Biochemist: The target is N-acylneuraminate-9-phosphatase from Obtectomera: MWHREDYLLGLITNGPSRAQWQKVDRLGLRKYFDCVLVSGDFPWEKPDQNIFLEACKILNVEPRMCIMVGDKLETDIKGGKEAELGGTVWIPFQKDMESSDLPDFTIDKVTELPEVLPNSPKLKRPAHTSGINC

The starting binder is a nanobody, numbered sequentially: QVQLVESGGALVQPGGSLRLSCAASGFTSPIYRSRWYRQAPGKEREWVAGMYNADGYTSYEDSVKGRFTISRDDARNTVYLQMNSLKPEDTAVYYCNVISRGSYWGQGTQVTVSS

The two are predicted to dock like this:
Amino acid sequence: MWHREDYLLGLITNGPSRAQWQKVDRLGLRKYFDCVLVSGDFPWEKPDQNIFLEACKILNVEPRMCIMVGDKLETDIKGGKEAELGGTVWIPFQKDMESSDLPDFTIDKVTELPEVLPNSPKLKRPAHTSGINC
Amino acid sequence: QVQLVESGGALVQPGGSLRLSCAASGFTSPIYRSRWYRQAPGKEREWVAGMYNADGYTSYEDSVKGRFTISRDDARNTVYLQMNSLKPEDTAVYYCNVISRGSYWGQGTQVTVSS
């Protein structure tokens, strides 16, 4: 059994401040993540490296100690790579999407994430958002 | 030195009330959010309540909704958990957690609800 306490979890989601916070709150997500960044509250959005680095600052972790997990190559994975995070994991939204060399790892389900992480803590990704795992 | 010091834990009868305090000191960055967790003997630590500092949003675990209230006093840099209508299943060590350029934990304060 995997424990969230072994990692700090961040959620980064693009969208207008009010609408996106309403979605986060309707889904009850604030309690699952140590930080939640809605891009409408910042000068940047994914894939701009600065929103990833801001999550790292809030949690006081080095970017190289962080893994970005997401379902969108052009925002989640590209941004994680440009921010020089320690790793990127792509979970394609649909199983027949074309492969890509951009992510460090590709997995089909979030439950497979322990297979690609050191020391195997569990990371969860909401279906329409993405998170930073440190 | 960053410190979180919980206080207010006690032995109370069912139906009673307690207010826990978490005094924060030594923080050089604004507090991003505050949370209370608890851990009963032989169980995993579980989230109880949380507050986001920017918008004041509060949330609670289902079993404590309506009975517990998280709040803060910015002047004293202190987070509170008001616990009313206490039940034996609320018996646990209660921990304060603060996110402020890092995640910080207090040492815990024991709450025992017993007739």
């Amino acid at each position: 059994m995997w424990h969230r306490e072994d990692y700090l979890l961040g959620l980064i989601t693009n969208g207008p401040s009010r609408a996106q916070w309403q979605k986060v709150d309707r889904l009850g997500l604030r309690k699952y993540f140590d930080c939640v960044l809605v891009s409408g509250d910042f000068p940047w959005e994914k894939p701009d490296q600065n929103i990833f680095l801001e999550a790292c600052k809030i949690l006081n972790v080095e970017p190289r100690m962080c893994i970005m997990v997401g379902d969108k190559l052009e925002t989640d994975i590209k941004g994680g790579k440009e921010a020089e995070l320690g790793g990127t994991v792509w979970i394609p939204f649909q199983k027949d999407m074309e492969s890509s060399d951009l992510p460090d790892f590709t997995i089909d389900k979030v439950t497979e994430l322990p297979e690609v992480l050191p020391n195997s803590p569990k990371l969860k990704r909401p279906a329409h958002t993405s998170g930073i795992n440190c | 030195q960053v410190q979180l010091v919980e206080s207010g834990g006690a032995l109370v009868q069912p139906g009673g009330s307690l207010r826990l305090s978490c005094a924060a000191s030594g923080f050089t960055s604004p507090i991003y959010r505050s949370r209370w967790y608890r851990q009963a003997p032989g169980k995993e630590r579980e989230w109880v309540a949380g507050m986001y500092n920017a918008d004041g949003y509060t949330s609670y675990e289902d079993s404590v909704k309506g009975r517990f209230t998280i709040s803060r006093d910015d002047a004293r840099n202190t987070v509170y958990l008001q616990m009313n209508s206490l039940k034996p299943e609320d018996t646990a060590v209660y921990y304060c957690n603060v996110i402020s350029r890092g995640s910080y934990w207090g040492q815990g304060t024991q709450v025992t609800v017993s007739s």

What does the site look like?

Structural biologist: Target Asp34, Cys35 and Val36 lie between two helical patches, one carrying Arg30 and Lys31, the other Lys57, Ile58 and Leu59. Every structure and outcome here is computed, with no experimental check. Residues belong to the binder unless we call them the target's, and the template is the best design so far.

Biochemist: Tyr52 rests on target Arg30, Ile99 on target Leu59. Gly102 hydrogen-bonds to target Ile58, backbone to backbone, and Ser103 grazes target Leu8. How does Y52F/I99L/G102A/S103F compare with the template?

Structural biologist: It is predicted to bind far more weakly. No reliable pose emerges, so no single replacement can be blamed.

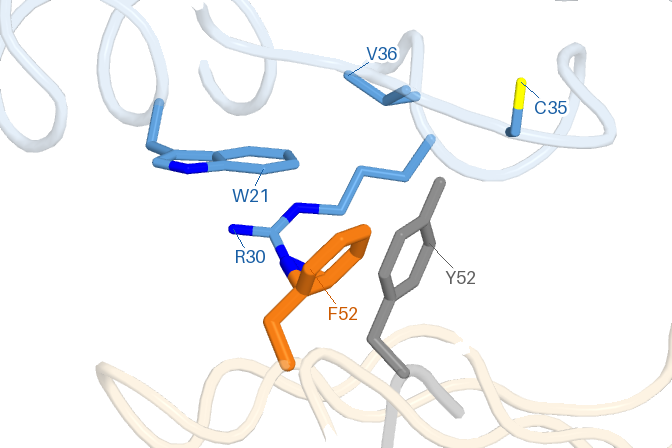
Y52F beside target Arg30 and Val36, with the old side chain gray, the new orange and target residues blue. The close-ups each come from a single predicted structure, whose polar contacts are dashed; the text goes by what most predictions agree on, which may be fewer bonds.

Biochemist: Tyr32 lies against target Cys35 and Ile58 and hydrogen-bonds to the target's Val36 backbone. Asp55 pairs with target Arg30. How does binding shift, if at all, with Y32K/D55E/I99T?

Structural biologist: Predicted binding drops steeply, with no dependable pose. Lysine may suit that nonpolar patch poorly.

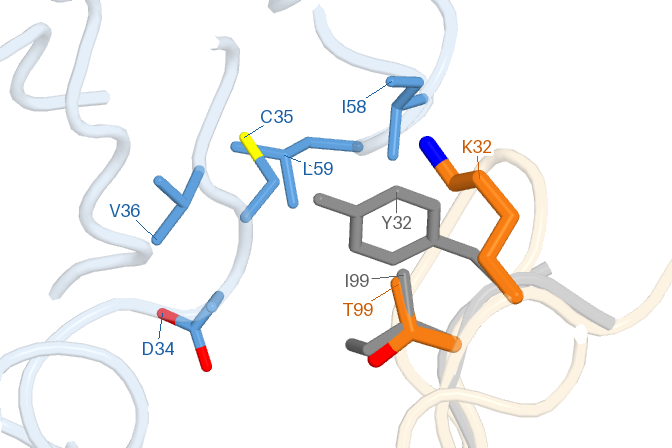
Y32K and I99T, overlaid on the earlier pose, near target Cys35 and Ile58.

Biochemist: Arg33 hydrogen-bonds to the backbone of target Arg30 and Phe33, Ala54 has no steady partner, and Tyr57 covers target Asp25 and Arg30. Does R33L/A54R/Y57L reduce binding?

Structural biologist: No, predicted binding increases, and this becomes the template. Leu33 meets target Asp34, Leu57 keeps target Arg30, and Arg54 reaches target Trp21 and forms a salt bridge with target Asp41. That added reach may help.

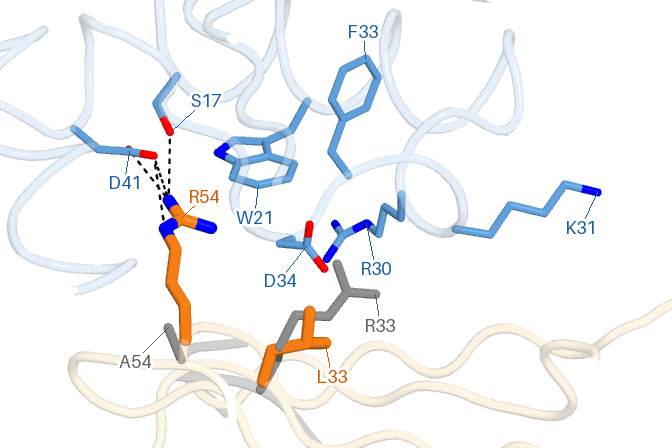
R33L and A54R with target Trp21, Asp34 and Asp41.

Biochemist: Leu33 sits on target Asp34, while Ile99 and Ser103 only brush the target. With L33A/I99L/S103A, would binding stay the same?

Structural biologist: No, it is expected to fall sharply, and the placement is uncertain. Alanine may leave a gap at position 33.

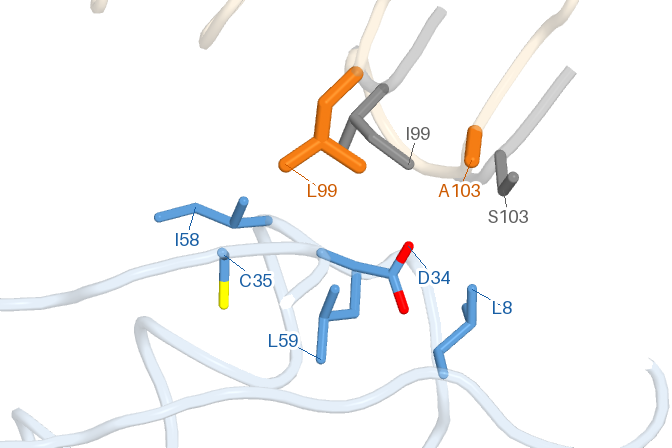
I99L and S103A near target Leu8, Ile58 and Leu59.

Biochemist: Asn53 has no steady contact, Leu57 touches target Arg30, and Arg101 leans on target Lys57 while bonding to the target's Ile58 backbone. Describe how N53S/L57I/R101G binds.

Structural biologist: More tightly, by prediction, so it is the new template. Ser53 stays free, Ile57 touches target Arg30, and Gly101 keeps the backbone bond, which needs no side chain. These contacts don't explain the gain.

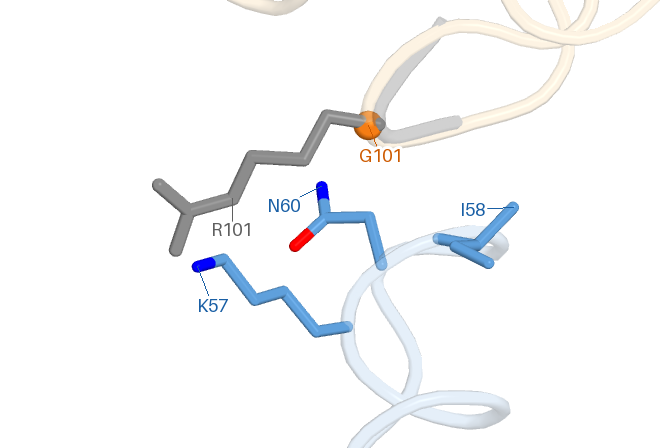
R101G beside target Lys57, Ile58 and Asn60.

Biochemist: Asp55 pairs with target Arg30, Ser59 skims it, and Gly101 holds the target's Ile58 backbone. Which way does D55T/S59V/G101Y move binding?

Structural biologist: Far downward in the prediction, without a trustworthy pose. Removing the charge that complements target Arg30 is a plausible cause.

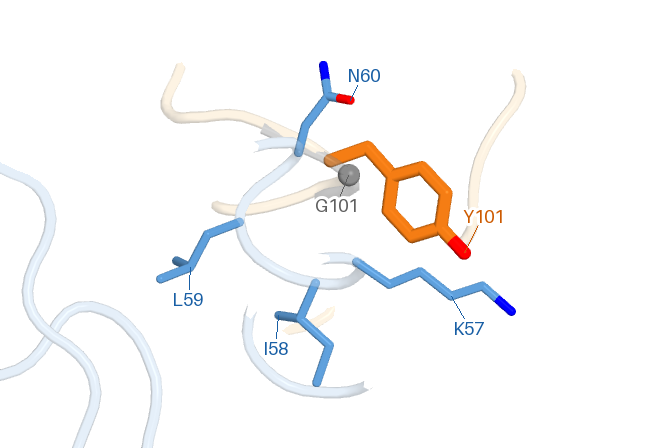
G101Y near target Lys57, Ile58 and Asn60.

Biochemist: Arg35 forms a salt bridge with target Asp34, though near target Arg4. Tyr52 now contacts target Arg30, Phe33 and Val36, and Ser103 grazes target Leu8. Does R35N/Y52A/S103Q weaken binding?

Structural biologist: Yes, predicted binding weakens, and the pose changes. Asn35 has no steady partner, Ala52 brushes target Ser17 and Asp41, and Gln103 bonds to the target's Ile58 backbone. Losing both a salt bridge and a ring probably unseats the binder.

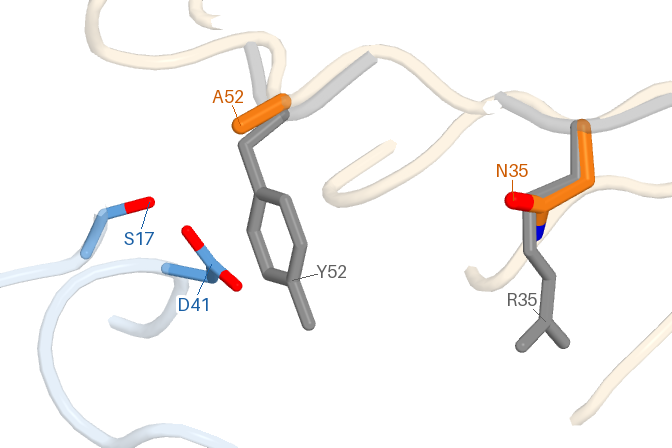
Y52A and R35N, with the old binder overlaid on the new pose, near target Ser17 and Asp41.

Biochemist: Leu33 touches target Asp34, Ser53 is free, and Arg54 engages target Trp21 and Asp41. Would L33V/S53D/R54I leave binding unchanged?

Structural biologist: No, computed binding decreases. Val33 hardly reaches target Asp34, Asp53 stays free, and Ile54 touches target Asp41 without a salt bridge. Either weakened contact could contribute.

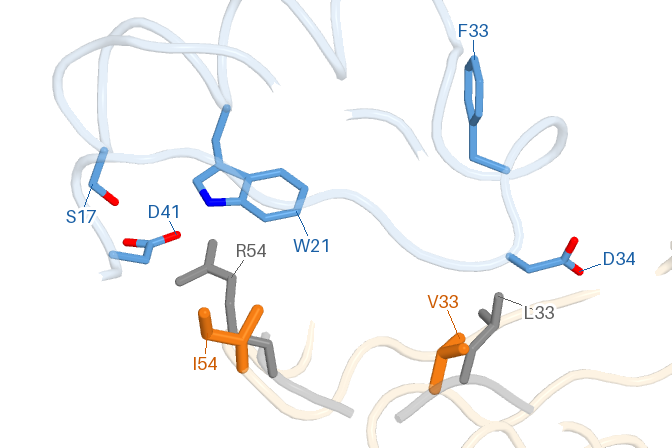
R54I and L33V with target Trp21, Asp34 and Asp41.

Biochemist: R54K/I57D/G102A alters that same arginine, the isoleucine on target Arg30 and the glycine bonded to target Ile58. How does it bind?

Structural biologist: Much more weakly, as modelled. Lys54 only grazes target Asp41, and Ala102 meets target Asn60 in place of its backbone bond. Asp57 pairs with target Arg30, but Asp55 loses that pairing, suggesting the two acids compete.

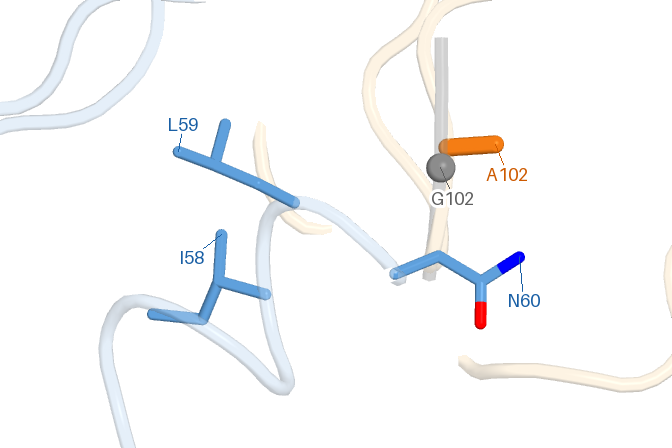
G102A beside target Ile58, Leu59 and Asn60.

Biochemist: Arg54 and Asp55 hold salt bridges, Gly101 its backbone bond, and Ser103 a faint contact with target Leu8. Does binding shift with R54Y/D55V/G101K/S103E?

Structural biologist: Predicted binding falls a long way, and no pose is convincing. Removing both bridges together may be too costly.

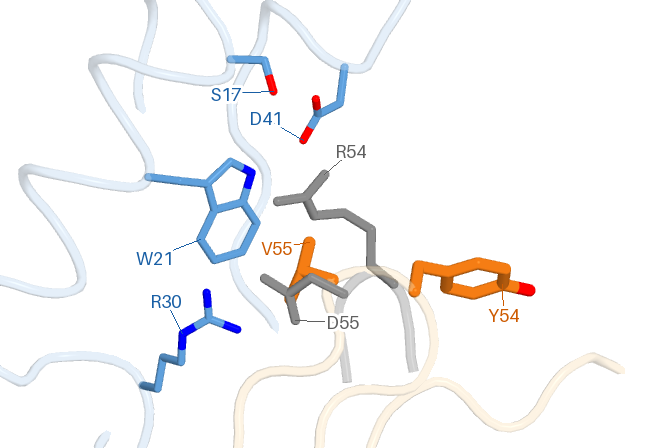
R54Y and D55V, overlaid on the earlier pose, near target Trp21, Arg30 and Asp41.

Biochemist: Ser29 has no steady contact, Arg54 reaches target Trp21 and Asp41, and Ile57 touches target Arg30. Does S29F/R54S/I57L reduce binding?

Structural biologist: Yes, greatly, in the prediction. Phe29 and Ser54 find no steady partners, while Leu57 keeps target Arg30. Position 54's contacts go with nothing gained, though that may not explain so large a drop.

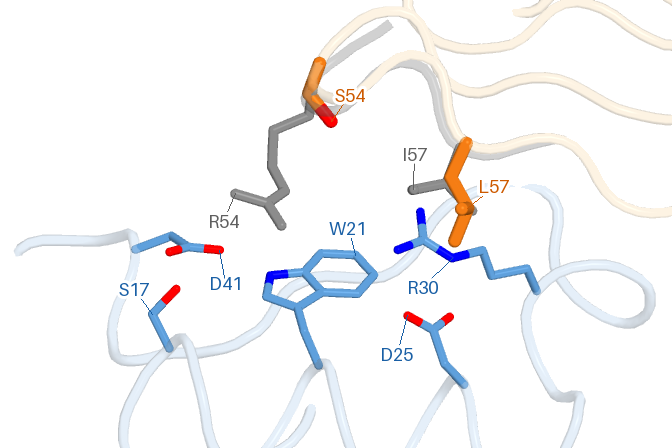
R54S and I57L with target Trp21, Arg30 and Asp41.

Biochemist: Tyr32, Ser100 and Gly102 all touch target Ile58, the serine only lightly. Would binding hold with Y32N/S100E/G102K?

Structural biologist: No, it is expected to decrease greatly, with no credible pose. Polar and charged replacements probably suit that hydrophobic residue badly.

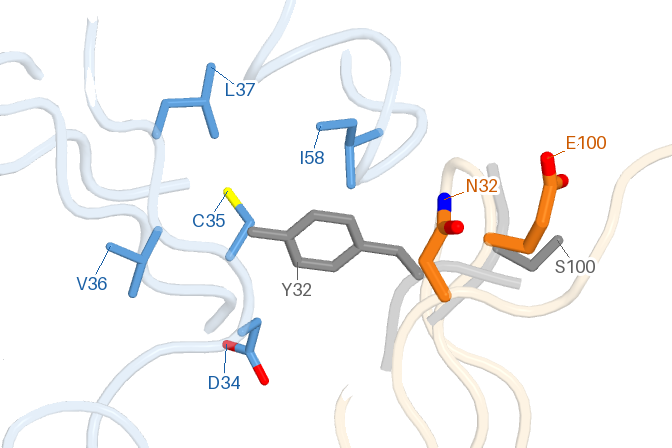
Y32N and S100E, overlaid on the earlier pose, near target Cys35, Val36 and Ile58.

Biochemist: Tyr32 bonds to the target's Val36 backbone, while Arg35 and Ile99 contact target Asp34. How does Y32F/R35K/I99P compare?

Structural biologist: Its predicted binding is far weaker, and its placement unresolved. Phenylalanine lacks the hydrogen-bonding hydroxyl, and proline may distort CDR3.

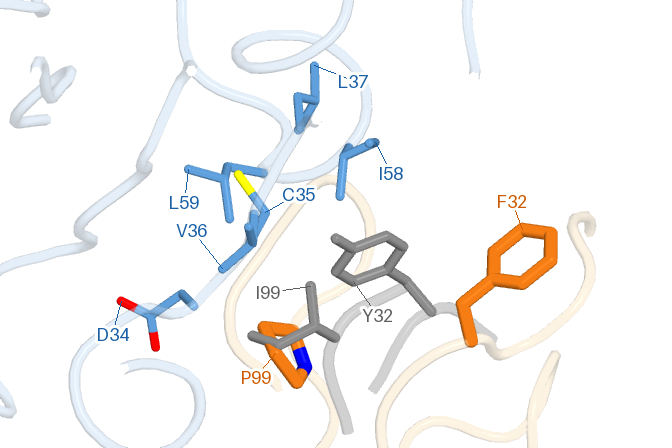
Y32F and I99P, overlaid on the earlier pose, near target Asp34, Val36 and Ile58.

Biochemist: Tyr52 and Ile57 share target Arg30, Arg54 pairs with target Asp41, and Gly101 bonds to target Ile58. How does binding shift with Y52W/R54T/I57Y/G101R?

Structural biologist: Upward, by prediction, making this the template. Trp52 spans target Arg30, Cys35 and Val36, and Tyr57 covers target Asp25 and Arg30. Arg101 keeps the backbone bond and adds target Lys57 and Asn60. Thr54 has no steady contact, so broader packing apparently outweighs the lost salt bridge.

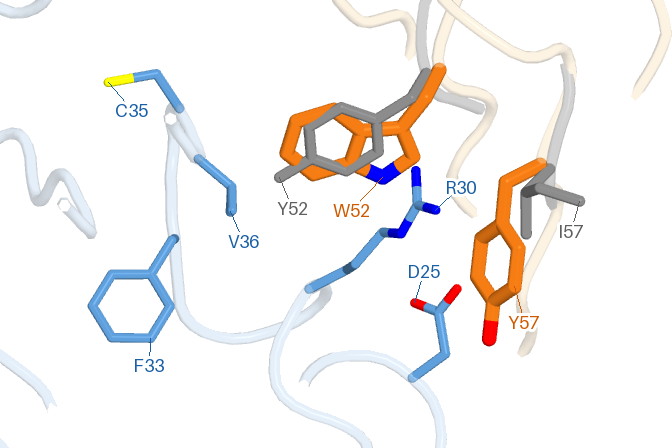
Y52W and I57Y with target Asp25, Arg30, Cys35 and Val36.

Biochemist: Tyr32 lies on target Cys35 and Ile58, Arg35 pairs with target Asp34, and Tyr57 covers target Asp25 and Arg30. Does Y32V/R35K/Y57A lower binding?

Structural biologist: Yes, modelled binding is much lower. Lys35 keeps the bridge and Ile99 gains contact with target Asp34, but Val32 has no steady partner and Ala57 scarcely reaches target Arg30. The missing rings are the likely cost.

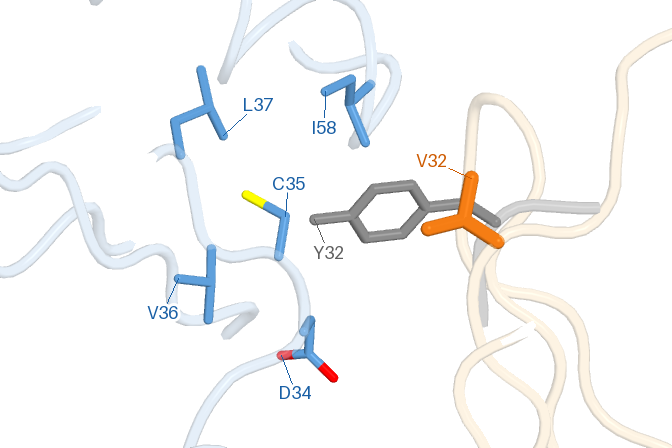
Y32V near target Cys35, Val36 and Ile58.

Biochemist: Suppose R35K/Y57T/G102L were the only difference, altering the contacts with target Asp34, Arg30 and Ile58 respectively. Would binding stay the same?

Structural biologist: No, a large decrease is predicted, with no reliable pose. Leucine may crowd the close backbone approach that glycine allows.

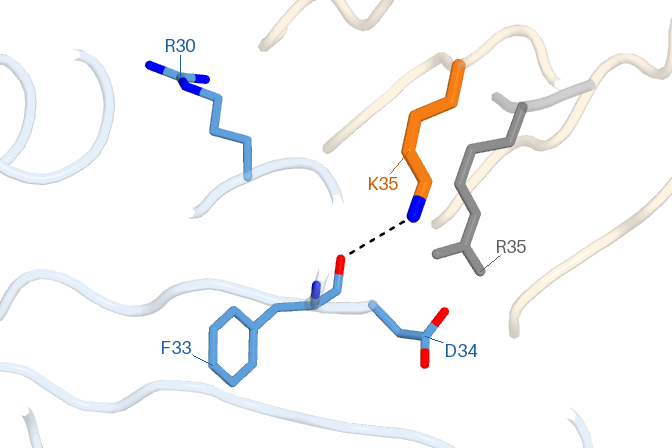
R35K near target Arg30, Phe33 and Asp34.

Biochemist: Tyr32 and Trp52 both rest on target Cys35, and Arg35 pairs with target Asp34. Describe how Y32V/R35N/W52E binds.

Structural biologist: More weakly, as computed, and in a different pose. Val32 meets target Asp41 and Phe42, and Asn35 grazes target Arg30. Glu52 hydrogen-bonds to target Ser17 and touches target Trp21, but lies near the like-charged target Asp41. The original site seems to have lost its anchors.

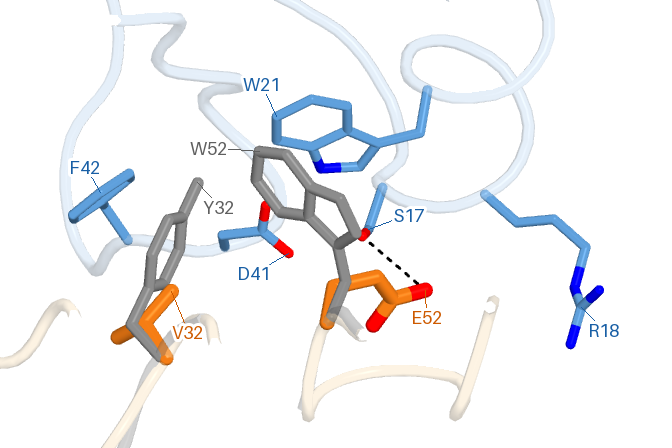
W52E and Y32V, with the old binder overlaid on the new pose, near target Ser17, Trp21, Asp41 and Phe42.

Biochemist: Which design is best overall?

Structural biologist: The Y52W/R54T/I57Y/G101R variant, which differs from the start by R33L/Y52W/N53S/A54T. It is predicted to bind far better, with a confidently modelled interface: QVQLVESGGALVQPGGSLRLSCAASGFTSPIYLSRWYRQAPGKEREWVAGMWSTDGYTSYEDSVKGRFTISRDDARNTVYLQMNSLKPEDTAVYYCNVISRGSYWGQGTQVTVSS

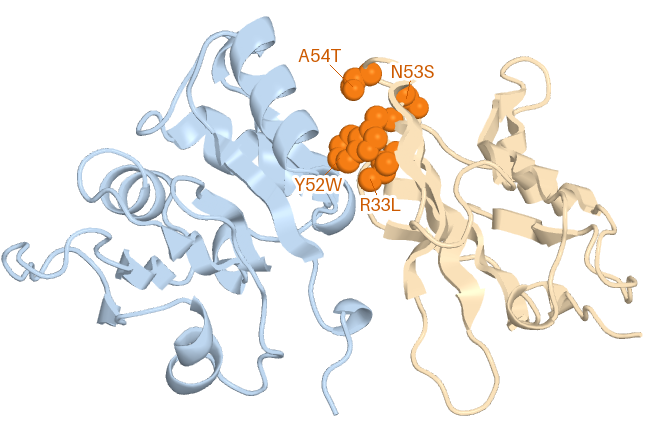
The final complex, target pale blue and binder pale orange, with side chains that differ from the start as orange spheres.

Biochemist: What does this target want from a binder?

Structural biologist: Replacements always came in groups, so individual roles are inferred. The predictions favor aromatic coverage: Tyr32 on target Cys35 and Ile58, with its bond to target Val36, Trp52 across target Arg30 and Val36, and Trp47 on target Lys31. They favor Arg35 and Leu33 at target Asp34, Asp55 opposite target Arg30, and backbone bonds from position 101 and Gly102 to target Ile58.

Position 57 accepts tyrosine, leucine or isoleucine, position 101 arginine or glycine, and position 54 can forgo its salt bridge when packing elsewhere is broader. The predictions argue against shrinking the rings at 32 and 52, adding a second acid beside Asp55, or giving position 102 a side chain. Every variant replacing Tyr32, Arg35, Asp55 or Ile99 also fares worse, even when the replacement is conservative.